# Side-chain replacements in a minibinder against UPF0102 protein E7230_04435

The target is the UPF0102 protein E7230_04435 from Eubacteriales, and the starting design is a 64-residue minibinder.

Target sequence: MKMRYRKNVGDIGEDFASQLLTNAGYNILERNYRTKAGEIDIIATKNGVLHFIEVKTRNGDQYGYPSEAVDEAKQKRIKKAAEQYLQNRRLAWQNVSIDVYEIMTDLIEGCM

Starting design: MKKKARATLTTVEEDDDGDIRVTVEPVTLEVPEDIEVDKLIVHIWSEESGKQRRRTYTLDFEPV

This is the structural model for those sequences.
Amino acid sequence: MKMRYRKNVGDIGEDFASQLLTNAGYNILERNYRTKAGEIDIIATKNGVLHFIEVKTRNGDQYGYPSEAVDEAKQKRIKKAAEQYLQNRRLAWQNVSIDVYEIMTDLIEGCM
Amino acid sequence: MKKKARATLTTVEEDDDGDIRVTVEPVTLEVPEDIEVDKLIVHIWSEESGKQRRRTYTLDFEPV
Repeated sequence: MKMRYRKNVGDIGEDFASQLLTNAGYNILERNYRTKAGEIDIIATKNGVLHFIEVKTRNGDQYGYPSEAVDEAKQKRIKKAAEQYLQNRRLAWQNVSIDVYEIMTDLIEGCM
Repeated sequence: MKKKARATLTTVEEDDDGDIRVTVEPVTLEVPEDIEVDKLIVHIWSEESGKQRRRTYTLDFEPV
């Protein structure tokens, strides 16, 4: 039976993204924010910009390079969830960014 | 259980004019102990006020 590593790849990717954001000076407000309209993986702020972040993690053995990070349907779901987040917090935010972090890695599980 | 791993972070950022900015800095990340990582590549696609921006982080981890 092979290891079930890919069950955890997304969680590992989000943790990497969270660490990279923190190292870059972002303030993480939420993780895994769910609404009926959609889900946002990470909500963070930096320099007066509110970021709504989707994280995708891919195995590195796929050919080709990432081309389109988020399709139009996914972008619409993120946008609706972001609007609900702003409404629920009664926030008037002027600078909003939708970000997609696509993480490519060749993770190797230890055998020990 | 996680271990601390040292890596070199290379950031490549392209602005709207097509100009490229490159920075290189050391970073430390926490990695699960049962996982070996040589390299991470993160492509970042952003849309802010109708403008799209792209960045690439490359993390080259120090050998053990």

The binder's third strand pairs with the target's strand from I98 to M104, joining their sheets through backbone hydrogen bonds. Binder L29, V31, L40, Y57 and L59 lie against the target helix carrying F16, Q19 and L20. A binder loop around I35 meets target Y5, I12 and L107.

All structures and outcomes here come from computational prediction, not from experiment. Each variant is built on the current lead, initially the starting design, and compared with it. Replaced residues always belong to the binder, and the partners they touch belong to the target.

## H43→F and W45→R

Both positions lie on the pairing strand. H43 rests against P66 and M104, and W45 against A69, while their backbones bond to E102 and V100. The variant ranks far lower. It has no reliable modelled placement, so the cost cannot be traced to either replacement.

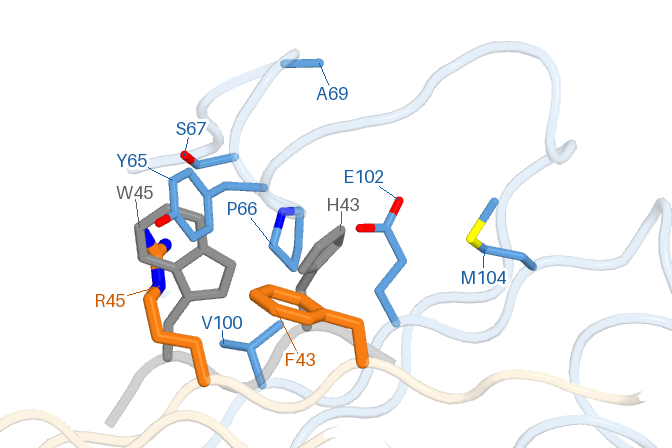
H43→F and W45→R near target P66, A69 and M104, with old side chains gray, new ones orange and target residues blue. Only one of the repeated predictions is pictured each time, with dashes for its possible hydrogen bonds; a bond that most other predictions lack is treated as absent in the text.

## L40→T and S46→T

On the same strand, L40 contacts F16 and T105, and S46 hydrogen-bonds to D99. Computed binding goes down sharply. Both threonines keep those partners, and T40 even adds a hydrogen bond to T105, though binder L29 leaves target L20. A small polar side chain may cover F16 less well than leucine.

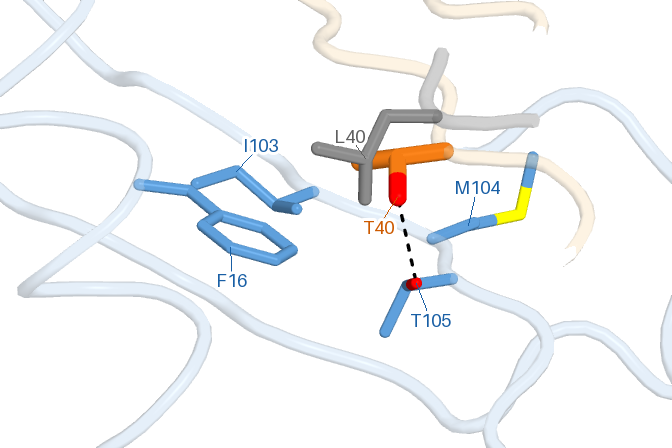
L40→T beside target F16 and T105.

## S46→W and E48→V

S46 bonds to D99, and E48, at the strand's end, lies against V49 and S97. This pair is predicted to bind much worse, and the model finds no dependable pose. Tryptophan may be too bulky for the serine's place, but its effect is not isolated.

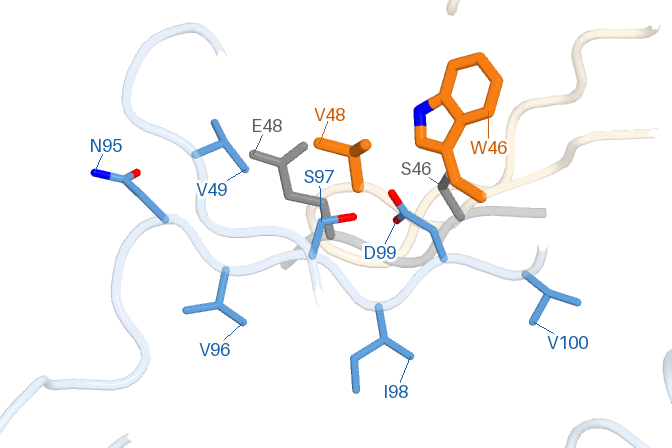
S46→W and E48→V near target V49, S97 and D99.

## V37→I and L40→F

V37, in the loop, touches L107, while L40 sits against F16 and T105. Predicted affinity falls steeply. The binder's placement becomes uncertain, so crowding by the two larger side chains is only a possibility.

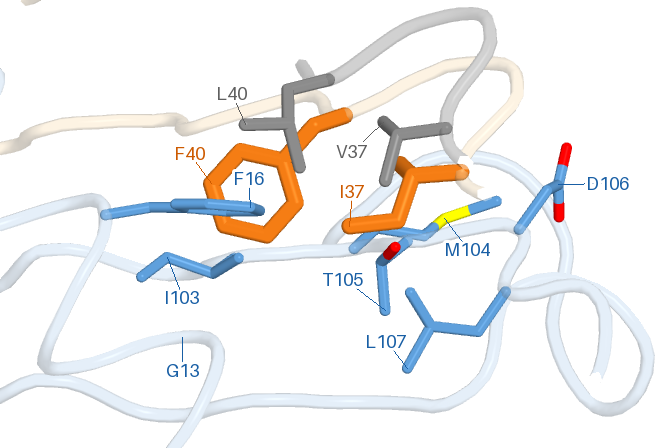
V37→I and L40→F near target F16, T105 and L107.

## L29→K and E48→Q

L29, on the second strand, covers Q19 and L20, and E48 meets V49 and S97. The result is a much poorer predicted binder, with no trustworthy pose to inspect. Lysine would put a charge against the hydrophobic L20, which plausibly contributes.

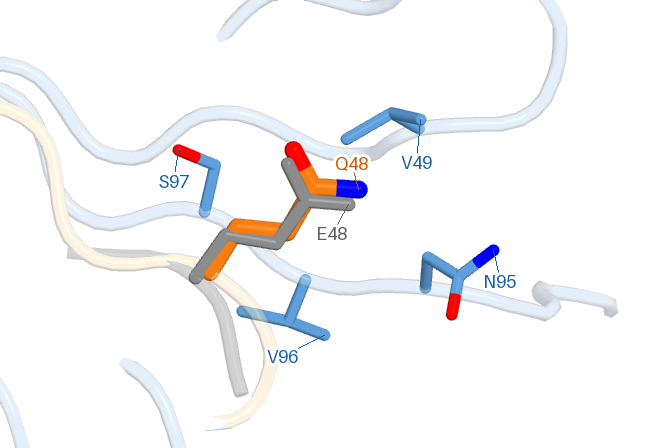
E48→Q near target V49 and S97.

## I35→V and H43→F

Loop residue I35 reaches Y5, I12 and L107, while H43 lies on P66 and M104. The variant ranks higher and becomes the current lead, carrying both replacements forward.

V35 only grazes I12, and F43 retains the histidine's partners and backbone bonding. A nonpolar ring probably suits proline and methionine better, although V35 may share the credit. Since F43 also appears in the first variant, suspicion there shifts toward W45→R.

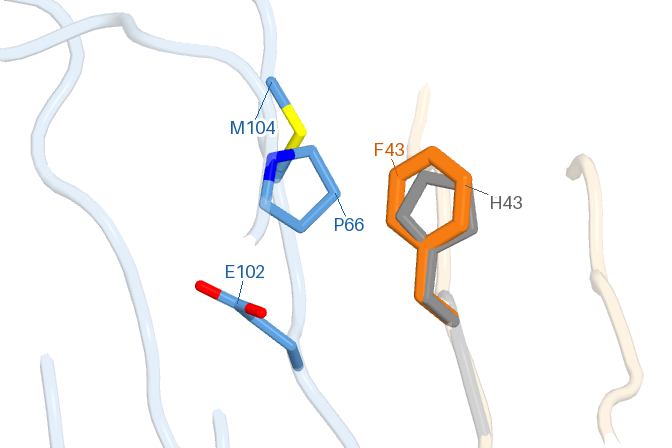
H43→F beside target P66, E102 and M104.

## E47→I and E48→Y

E47 pairs its backbone with I98, and E48 contacts V49 and S97. Computed binding drops a long way. I47 now lies against V100 without the backbone bond, and Y48 against I98. The strand's end appears to have slipped from its pairing.

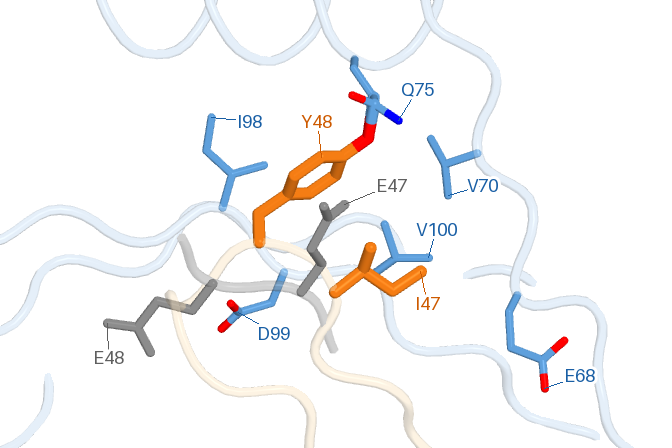
E47→I and E48→Y near target I98 and V100, with the earlier binder superimposed on this variant's pose.

## V42→I and E47→R

V42 sits against Y101 and I103, and E47 bonds to the I98 backbone. This variant is predicted to bind far worse. Those interactions all persist, and binder S46 gains contact with target D99, so the contacts leave the loss unexplained.

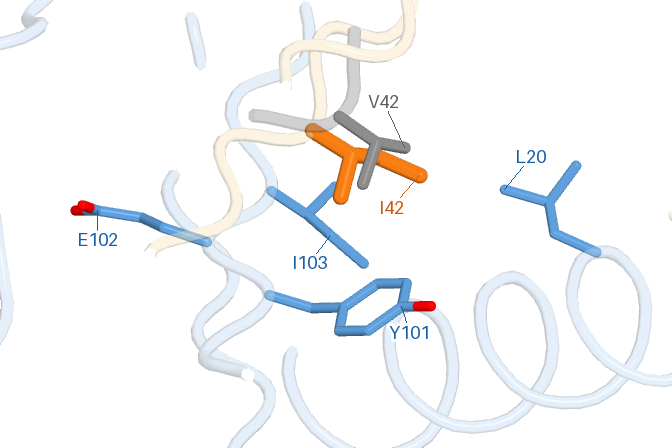
V42→I beside target L20, Y101 and I103.

## V37→T and E48→M

In the current lead, V37 just brushes T105, while E48 rests on V49 and S97. The pair ranks much lower. M48 keeps the same partners, but T37 has no lasting contact, and binder F43 separates from target M104. Weaker nonpolar packing may be responsible.

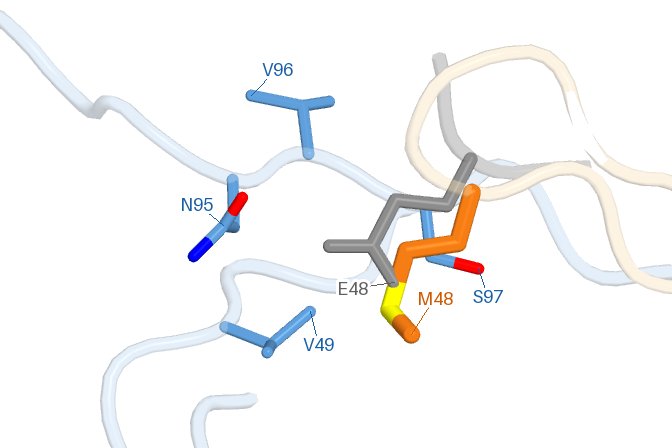
E48→M near target V49 and S97.

## E30→T and R54→Q

E30, on the second strand, bonds to Q19 through its backbone, and R54, on the fourth, has no regular partner. Predicted affinity is essentially unchanged, and the current lead stays. T30 preserves the bond, as expected for a backbone interaction, and Q54 scarcely reaches E68.

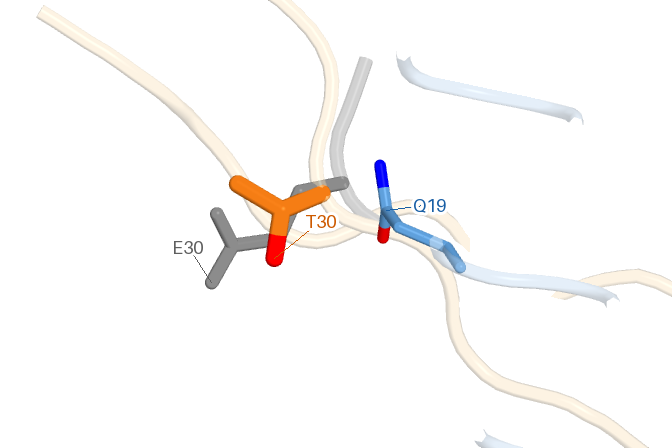
E30→T beside target Q19.

## F43→H and E48→V

F43 covers P66 and M104, and E48 touches V49 and S97. Computed binding goes down. The restored histidine keeps the ring's partners, whereas V48 contacts only S97. Either the more polar ring or the lost V49 contact could account for the decline.

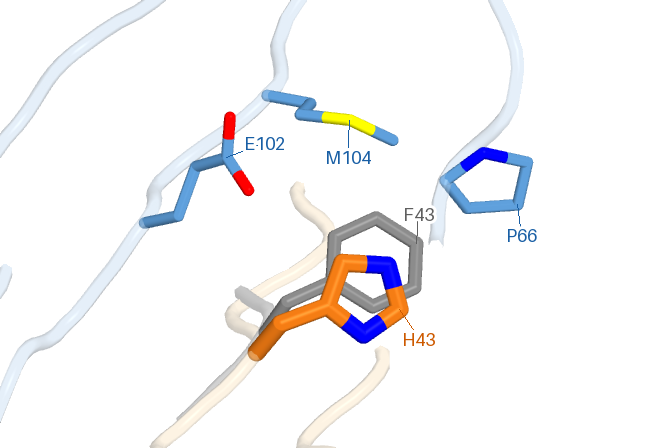
F43→H beside target P66, E102 and M104.

## L29→Y and D34→S

L29 now lies against F16 and Q19, while D34, in the loop, makes no steady contact. The variant is a far poorer predicted binder. Yet Y29 adds L20, S34 skims I108 to G110, and binder V42 and F43 gain target L20 and Y65. These additions do not explain the outcome: more contact need not mean a better fit.

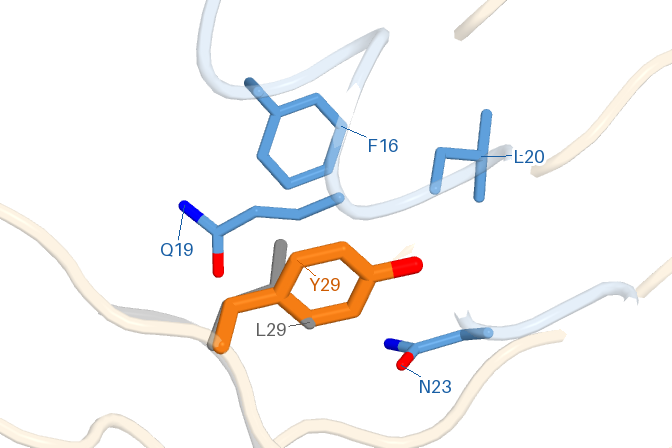
L29→Y near target F16, Q19 and L20.

## V37→L and K39→L

V37 lightly touches T105, and K39, at the start of the pairing strand, grazes M104, T105 and D106. Predicted affinity falls heavily. L37 reaches F16 and binder L40 gains target I103, but L39 remains marginal. Leucine at 39 may leave nonpolar surface exposed where lysine is comfortable in water.

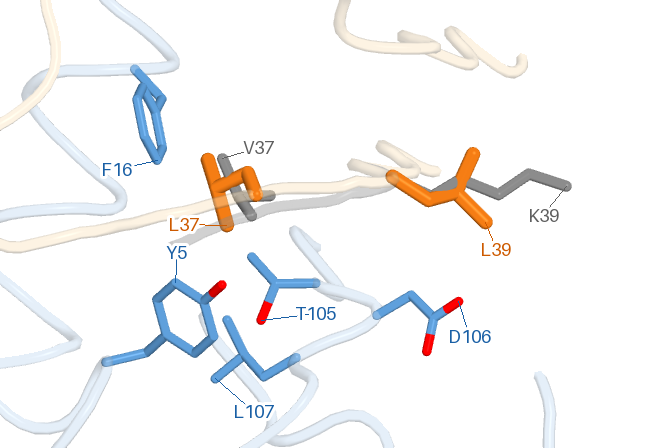
V37→L and K39→L near target F16, T105 and D106.

## D34→Y and V42→T

D34 lacks a stable partner, whereas V42 contacts Y101 and I103. The variant ranks far below the current lead. Y34 finds N8, but T42 loses Y101, which binder Y57 now touches, and binder F43 leaves target M104. Threonine's hydroxyl is probably a poor match for this hydrophobic site.

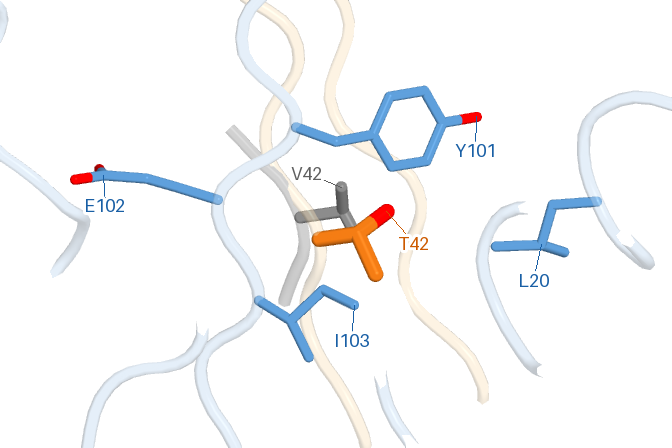
V42→T beside target L20, Y101 and I103.

## F43→I and R54→Q

F43 rests on P66 and M104, and R54 has no consistent contact. This combination is predicted to bind worse. I43 keeps the backbone bond to E102 but loses both packing partners, and Q54 stays unengaged. Because R54→Q appeared earlier in a neutral pair, the missing ring is the likelier cause.

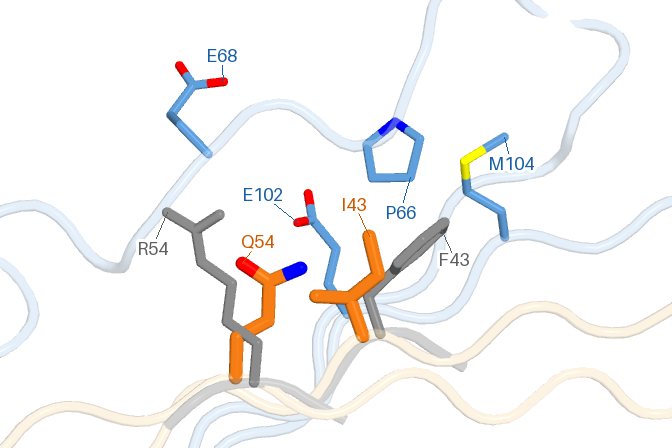
F43→I and R54→Q near target P66, E68 and M104.

## D38→L and S46→Y

Loop residue D38 barely reaches D106, and S46 hydrogen-bonds to D99. Computed binding goes down substantially. L38 gains a backbone bond with D106, but Y46 merely leans on D99, and binder E48 loses target S97. Tyrosine's hydroxyl probably lies too far out to substitute for serine's.

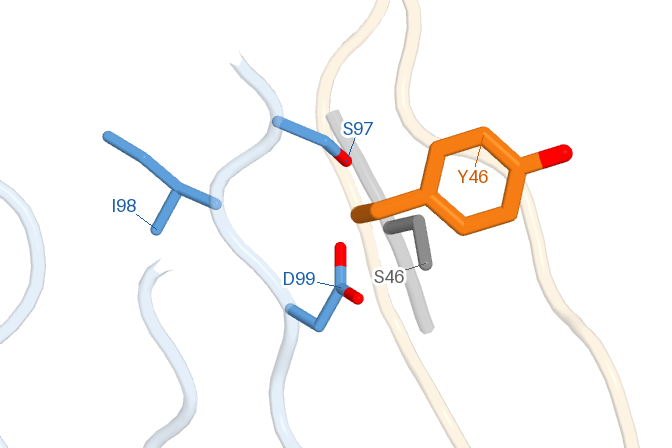
S46→Y near target S97, I98 and D99.

## I41→M and I44→K

On the pairing strand, I41 bonds to the M104 backbone and I44 lies against Y101. Predicted affinity falls by a wide margin. M41 adds packing with M104, and K44 keeps Y101 while forming a salt bridge with D99 and a hydrogen bond to Y26.

However, binder S46, E48 and Y57 lose their respective links to target D99, S97 and L20. Lysine may compete with the serine for D99, disturbing the surrounding fit.

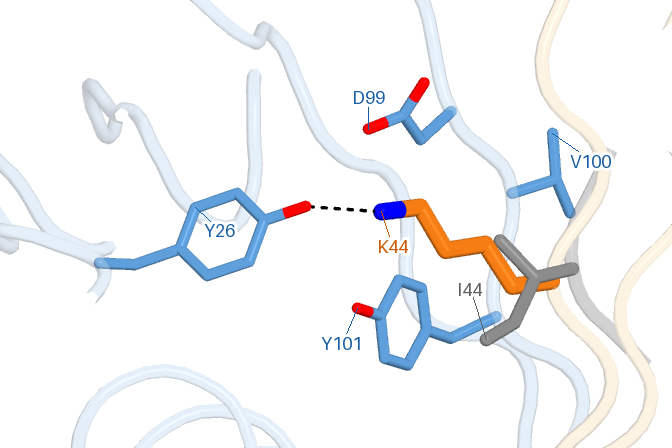
I44→K near target Y26, D99 and Y101.

## E36→R and E48→Y

E36, in the loop, grazes L107, and E48 contacts V49 and S97. The variant is a better predicted binder and becomes the current lead, with both replacements retained.

Y48 spreads across V49, N95, V96 and S97 and hydrogen-bonds to N95. R36 makes a backbone bond with I108, despite nearing the like charge of target K2, and binder D34 gains target Y5. Tyrosine's broad ring and hydroxyl plausibly help, though R36 may too. Its earlier loss alongside E47→I suggests that it needs the neighboring strand pairing intact.

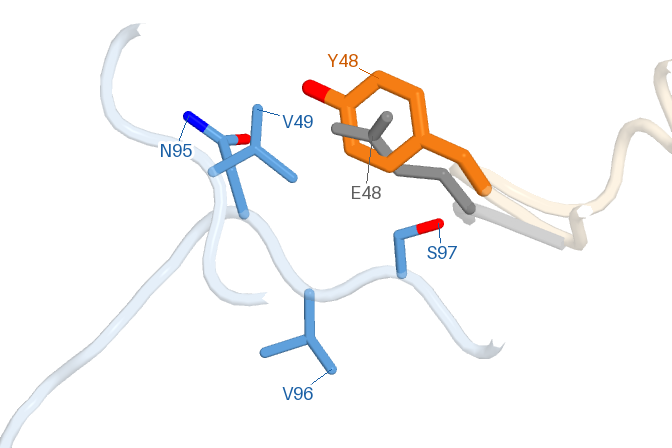
E48→Y beside target V49, N95, V96 and S97.

## E30→K and P32→W

On the second strand, E30 bonds to Q19 through its backbone, and P32 touches I12. The variant ranks lower. K30 keeps the bond and W32 extends to K7 and D15, but binder D34 and V35 both lose target Y5. Exchanging a rigid proline for a bulky ring may displace the adjoining loop.

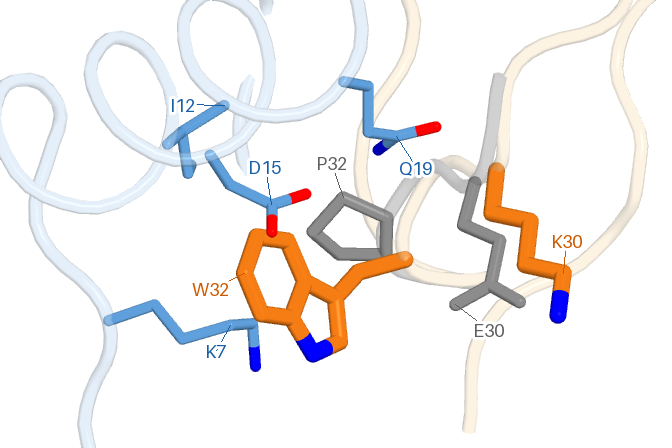
E30→K and P32→W near target K7, I12, D15 and Q19.

## The final design and what the target favors

The best design overall carries I35→V, E36→R, H43→F and E48→Y. It ranks far above the start, and its interface is predicted with confidence.

Final design: MKKKARATLTTVEEDDDGDIRVTVEPVTLEVPEDVRVDKLIVFIWSEYSGKQRRRTYTLDFEPV

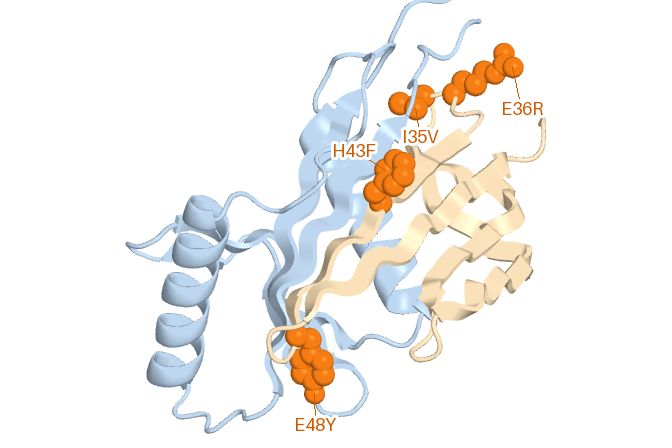
The whole final complex, with the target pale blue, the binder pale orange and side chains that differ from the start as orange spheres.

Because replacements come in pairs, preferences at single positions remain inferences. The predictions favor an intact pairing strand, with binder positions 41, 43, 45 and 47 bonded to the backbones of target M104, E102, V100 and I98.

Along that strand, they favor leucine at 40 against target F16, valine at 42 and isoleucine at 44 against Y101, and a nonpolar aromatic ring at 43 over P66 and M104. Binder W45, which ends up against target S67 and E68, is worth keeping. So are the small S46, bonded to target D99, and E47, which finally forms a salt bridge with target K79. Tyrosine at 48 suits the target patch of V49 and N95 to S97.

Elsewhere, the models favor binder L29, V31, Y57 and L59 against the target helix, and compact valines at 35 and 37 beside target L107. They disfavor polar or charged replacements at the hydrophobic sites, bulky rings at 32 and 46, and new contacts gained at the expense of strand pairing or neighboring packing.